Q: What are the starting sequences, and how does the design sit?

A: The target is a PilT domain protein from Clostridia, possibly one domain of a longer chain: MGAAPKVVLDTNVIISALGWNGPERRVYELCMRGQIELCLCPAILEELLRVLEYPKFKFPRSHKAALVQDLLRIATLSEPDTAPDIVKEDPADNHLLACATAAQAQFLLTGDQHLLQLSRYGSTTICTAAVFLNPAPA

The starting design is a 64-residue minibinder: MKVPISDFSEEELEEIFKPFGPKMERQWRELLESKKGKYFTEKSMQRLIRVGAAIRRIKREAQQ

Predicted complex (target, then binder):
């Protein structure tokens, strides 16, 4: 088998993995098993930690701590050289694209329509978790 | 604004990286040694400090 693909996950994909049993959780489980190399940057981690505290998400405190500990244990850290300004209306999207570039990620997984409309950024493929797990035939 | 890495003592860097755990601390230190990573932007440094504090808080709250 070749090397594990390098993947950046949108914050909402990680939140979905924690809260729901679906393709996002399946991707997250592959990251935990080392079958996907999960790439993070500090800006993405900051956003995730902030979103975890939103009142509408009623995650148990132990589940939030376990998620954070898992990410710190398994993720590969990258740092972009410059702040991106690719999607001016959404700085969080720009951080995802910058992280994918810095990590040389093969995929960026998201449900965000602005990112999905790009389809690709440099050598990074942008798709949903569901598409990543069940790609179209070549 | 860019801040030279030499403005931080080893004790300061250790405190900044400690909440991230040993894997990420190692990765960050390797990046800093790569000449291109000799500087943090002020924004990047402030973010690391905020993220570290958030990590400490989340872990502390799980103990309650």

Its third helix lies along the target's Pro42, Leu45, Glu46, Leu49 and Val68, while its second meets the target's Leu72 and the stretch from Ile74 to Glu79. Residues are the binder's unless assigned to the target. Every structure and binding outcome here is a prediction, with no measured affinity behind it.

Q: The first trial makes replacements E12Q and W28M. How does it stack up against the start?

A: Ahead in predicted binding, so it becomes the parent sequence. Trp28 covers the target's Pro42, Leu77 and Glu79. The slimmer Met28 keeps only that leucine, which Leu31 and Phe40 now also reach, perhaps because they have more room. Position 12 makes no lasting contact, but neither replacement is tested alone.

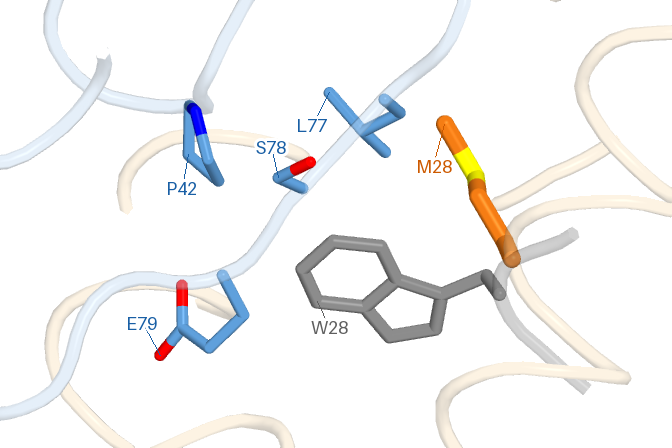
W28M beside target Pro42, Leu77 and Glu79, with the old side chain gray, the new one orange and target residues blue. Each close-up shows one of several predicted models, with close polar atoms joined by dashes; a bond that most other predictions lack is treated as absent in the text.

Q: Is R29L good or bad news for binding?

A: Bad news: predicted binding suffers. Neither side chain holds the target, though Leu31 loses target Leu77, so the effect seems indirect.

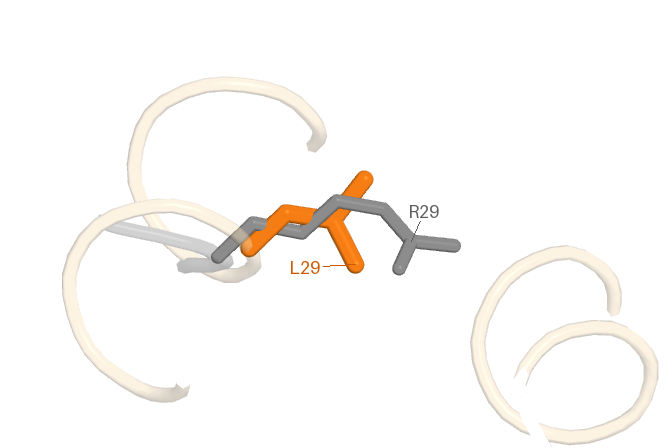
R29L, with no target residue near enough to draw.

Q: What do T41S, V51S and I58R do to the strength of the complex?

A: They weaken it greatly in the prediction, leaving no reliable placement. In the parent sequence, Thr41's backbone hydrogen-bonds to target Glu79, Val51 covers target Leu45 and Leu49, and Ile58 meets target Val68. Putting polar groups on those greasy surfaces is a plausible cause.

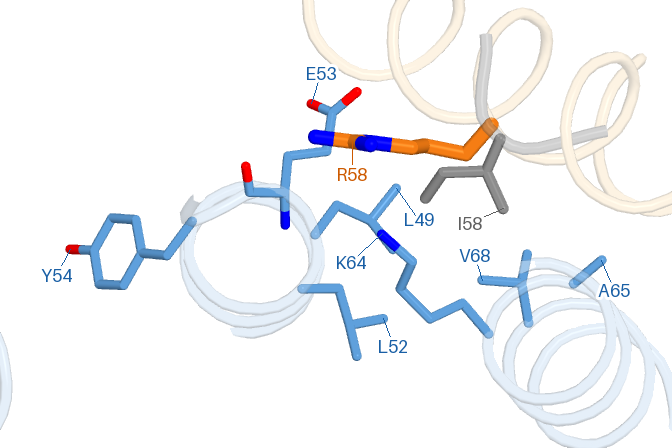
I58R laid onto the earlier pose, near target Leu49, Glu53 and Val68.

Q: How does a trial of M24F, S44Q and K59L compare?

A: Roughly level in computed binding, so the parent sequence stays. Phe24 keeps target Leu77 but loses Met24's contact with target Leu72. Gln44 retains serine's hydrogen bond to target Glu79 and adds one to the backbone of target Pro80, while Leu59 adds target Ala65. Gains and losses may cancel.

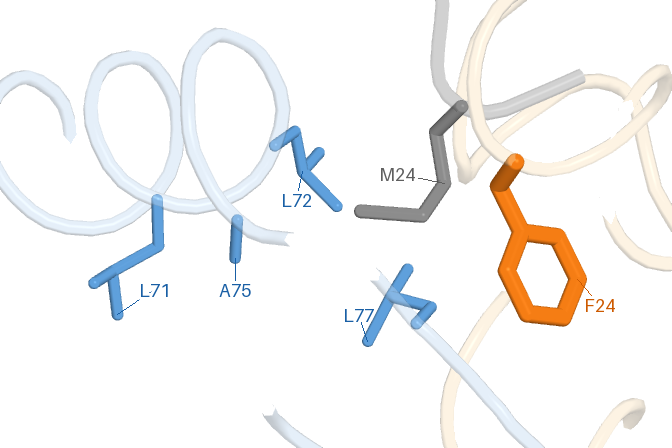
M24F among target Leu71, Leu72, Ala75 and Leu77.

Q: What is the news for R57G with A62G?

A: Binding is predicted to suffer. Arg57's salt bridge to target Glu53 disappears, and Gly62 only grazes target Arg61, where alanine rested. Glycines may also loosen the helix.

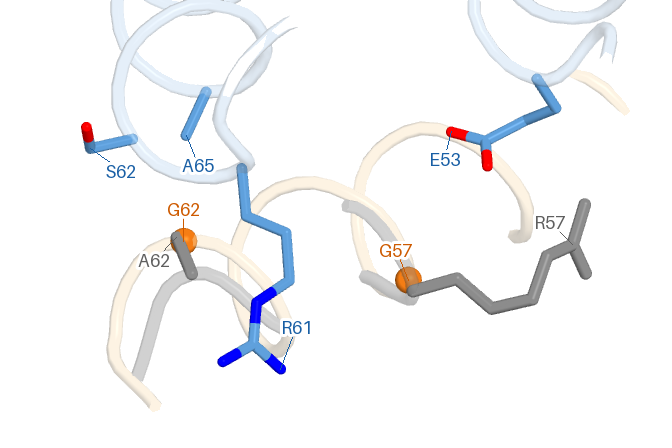
A62G and R57G near target Glu53, Arg61, Ser62 and Ala65.

Q: What do P19R and F20L do to the complex?

A: They weaken it, by prediction. Both positions skim target Leu72 before and after, but Leu20 lacks phenylalanine's faint touch on target Leu45, and Leu31 leaves target Leu77. Such small changes explain little.

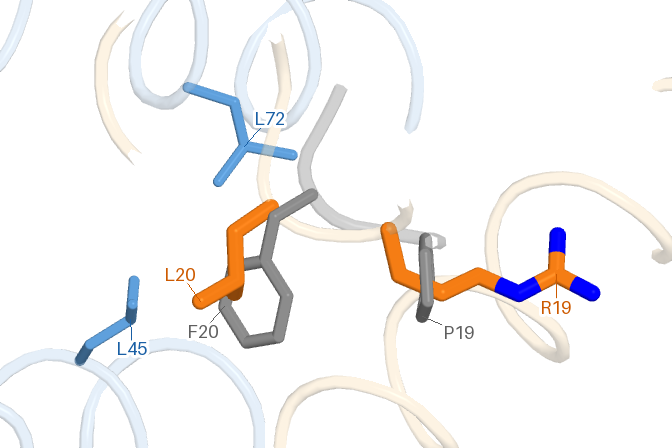
F20L and P19R near target Leu45 and Leu72.

Q: Where do L31M, S44Q and K59L stand against the parent sequence?

A: Ahead in modelled binding, and all three carry forward. Met31 extends leucine's contact with target Leu77 to target Ser78. Gln44 both hydrogen-bonds to target Glu79 and lies against it. Lys59 met only target Gln69, whereas nonpolar Leu59 also covers target Ala65 and Val68. The last two replacements came out level alongside M24F, so either Met31 helps or Phe24 masked their benefit.

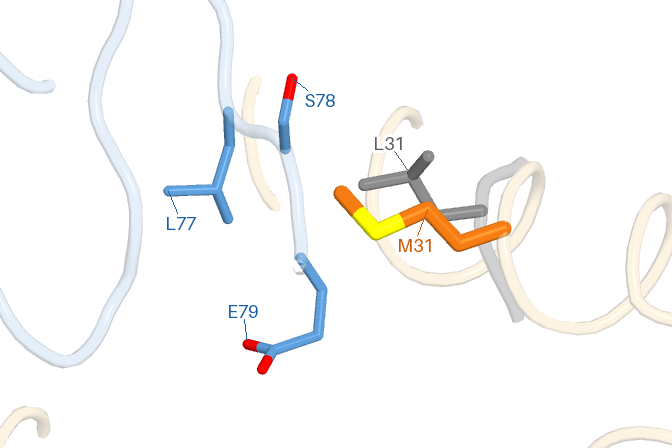
L31M beside target Leu77, Ser78 and Glu79.

Q: Are K2R and I55M good or bad news?

A: Neutral news in the prediction, and they are not kept. Position 2 stays off the interface. Met55 preserves isoleucine's contacts with target Val68 and Leu72 and gains target Leu49 as Ile58 loses it, apparently an even trade.

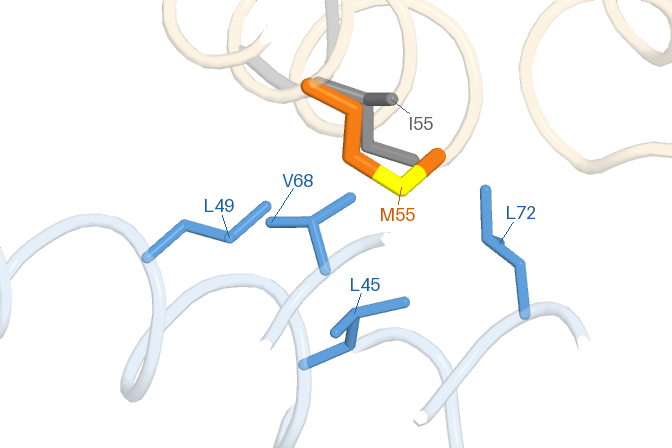
I55M among target Leu45, Leu49, Val68 and Leu72.

Q: What do F20E, Q27R and E61D do to binding strength?

A: They sharply weaken it in the model. Glu20 gives up phenylalanine's contact with target Leu45, and Asp61 just brushes target Arg61. Arg27 loses glutamine's hold on target Thr76 and its hydrogen bond to the backbone of target Leu77. Lys23's backbone bonds to the target go too, suggesting that this edge comes loose.

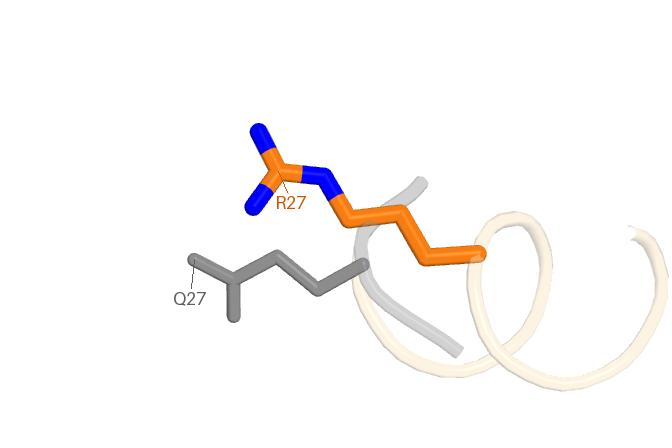
Q27R with the old binder laid onto the new pose and no target residue near enough to draw.

Q: How does G37I stack up?

A: Ahead in predicted binding, making it the new parent sequence. Neither residue at this loop position has a lasting target contact, so contacts don't explain the gain. Isoleucine might restrict the loop's motion.

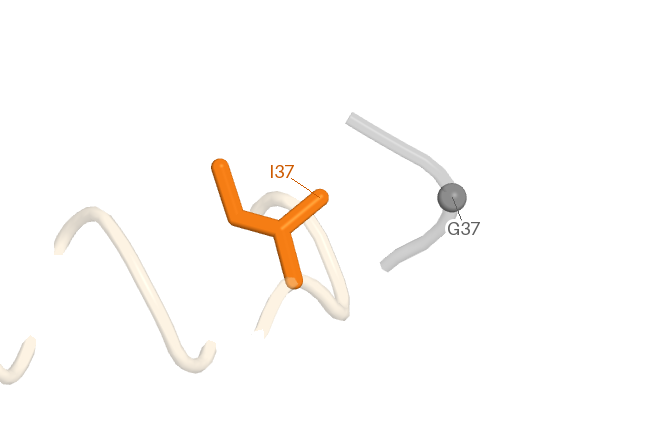
G37I with the old binder laid onto the new pose and no target residue near enough to draw.

Q: What news does R50F bring?

A: Bad news for expected binding. Phe50 rests against the target's Glu46 and its own Arg50, but cannot replace the binder arginine's salt bridge to that glutamate. Lys35's bridge to target Asp81 also goes. Charge pairing seems worth more here than aromatic contact.

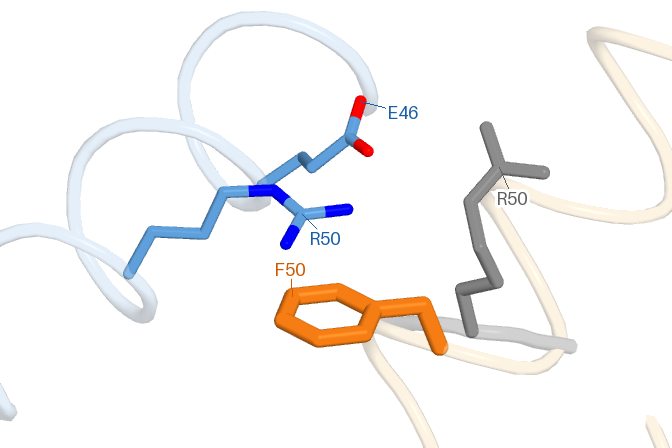
R50F beside target Glu46 and Arg50.

Q: What do F20M and Q27R do to the complex?

A: They weaken it greatly, as computed. Met20 loses target Leu45, and Arg27 only grazes target Thr76 and Leu77. Lys23 again loses its hydrogen bonds. Glutamine's compact amide probably suits this exposed backbone, but both Q27R trials also replace Phe20, so the blame cannot be separated.

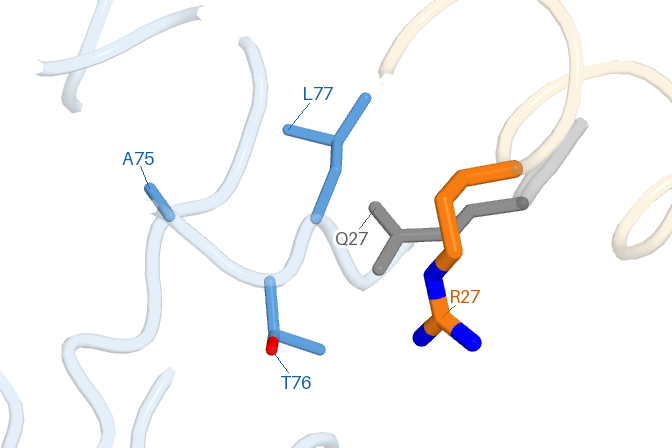
Q27R near target Ala75, Thr76 and Leu77.

Q: How does the K23L, M24F and Q44K variant compare?

A: Far behind in predicted binding. Leucine's side chain cannot make Lys23's hydrogen bonds to the backbone of target Ile74 and Ala75. Phe24 keeps methionine's partners, and Lys44 swaps a hydrogen bond to target Glu79 for a salt bridge, so position 23 is the likeliest cause.

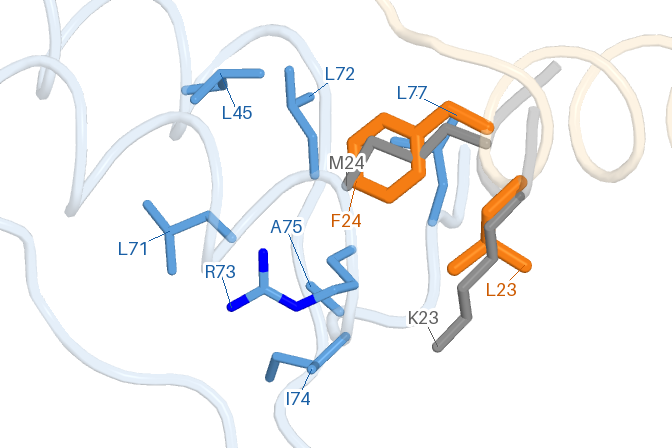
M24F and K23L near target Leu72, Ile74, Ala75 and Leu77.

Q: Are R47W and L59Y good or bad news?

A: Bad news: modelled binding drops. Trp47 hydrogen-bonds to the backbone of target Pro42 and reaches target Leu45, but forfeits arginine's salt bridge to target Glu46. Tyr59 loses leucine's contact with target Gln69. Either loss could matter.

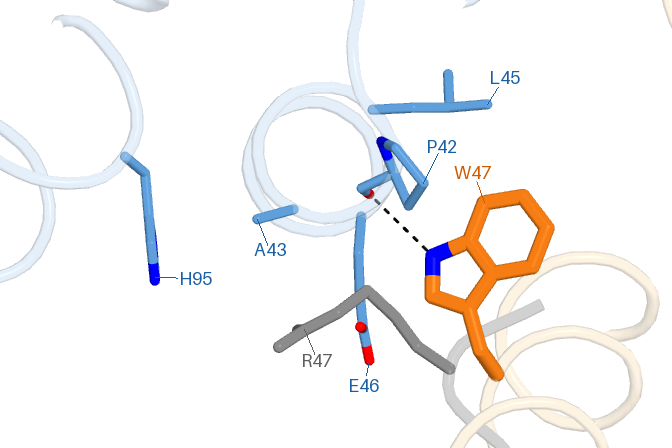
R47W among target Pro42, Ala43, Leu45 and Glu46.

Q: What does E61K do to the strength of the complex?

A: Nothing notable is predicted, so Glu61 stays. Lysine turns a like-charge encounter with target Glu53 into a salt bridge, and Arg57 forms one too. Water may blunt their value at this end of the helix.

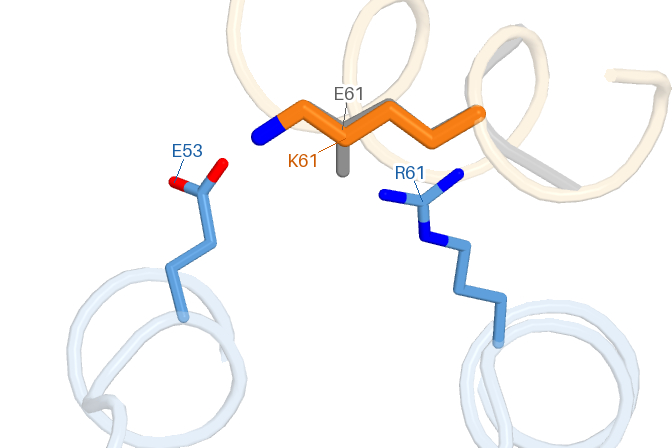
E61K near target Glu53 and Arg61.

Q: Where does a trial of M31S, R47F and Q64Y land?

A: Behind the parent sequence in computed binding. Little Ser31 loses methionine's contacts with target Ser78 and Glu79. Phe47 covers target Pro42 and Leu45 but cannot pair with target Glu46, echoing the tryptophan. Position 64 merely brushes target Arg61 either way.

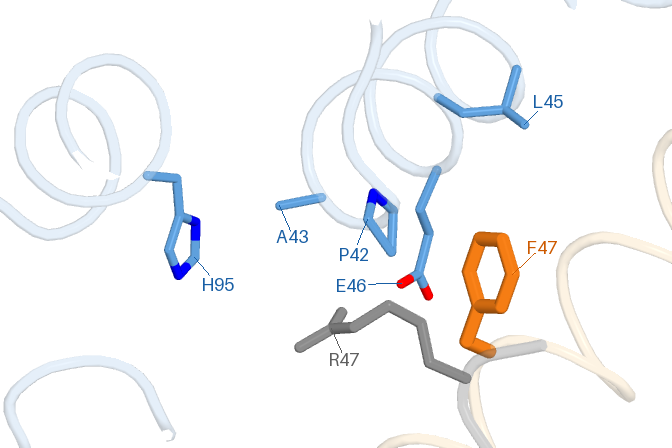
R47F among target Pro42, Ala43, Leu45 and Glu46.

Q: And the news for R47F with I58K?

A: Very bad: predicted binding falls steeply, and no trustworthy arrangement emerges. Arg47's charge is removed, and lysine replaces an isoleucine nestled against target Leu49, Ala65 and Val68. Phe47 still gave a placed complex in the previous trial, and Arg58 accompanied a similar collapse, which points to positive charge at 58 without isolating it.

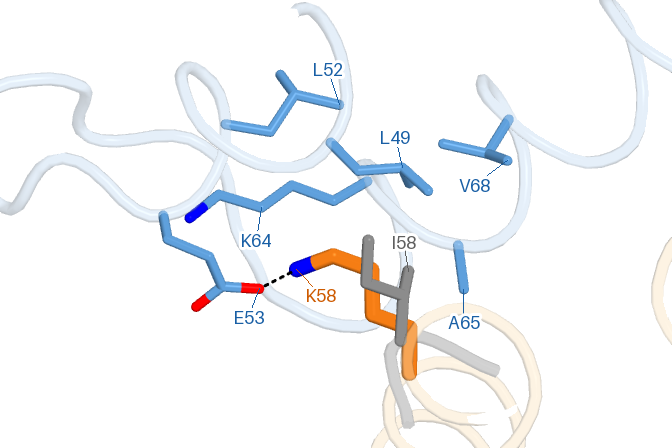
I58K near target Leu49, Glu53, Lys64 and Val68.

Q: Which design is best overall?

A: The one carrying E12Q, W28M, L31M, G37I, S44Q and K59L, which has a confidently modelled interface and is predicted to bind far better than the start: MKVPISDFSEEQLEEIFKPFGPKMERQMREMLESKKIKYFTEKQMQRLIRVGAAIRRILREAQQ

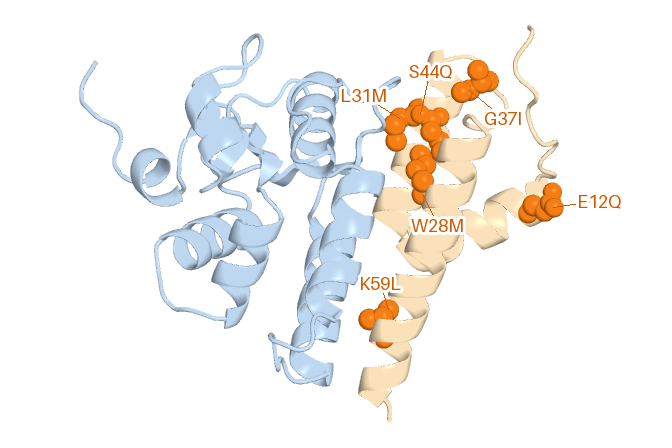
The final complex, with the target pale blue, the binder pale orange and side chains that differ from the start as orange spheres.

Q: What does this target want from a binder?

A: The predictions favor nonpolar side chains at binder positions 51, 55, 58 and 59, over the target's Leu45, Leu49, Ala65, Val68 and Leu72, with Phe20 alongside. They favor Lys23 and Gln27 hydrogen-bonding to the target's backbone at Ile74, Ala75 and Leu77, supported by methionines at 24, 28 and 31. Arg47 and Arg50 suit target Glu46, Gln44 suits target Glu79, and Ile37 helps for reasons the contacts leave open.

They disfavor aromatics in place of those arginines, positive charge at 58, glycines late in the third helix, and replacements that strip away the backbone hydrogen bonds. Most of these lessons come from combined replacements, so the pattern is firmer than any one residue's share.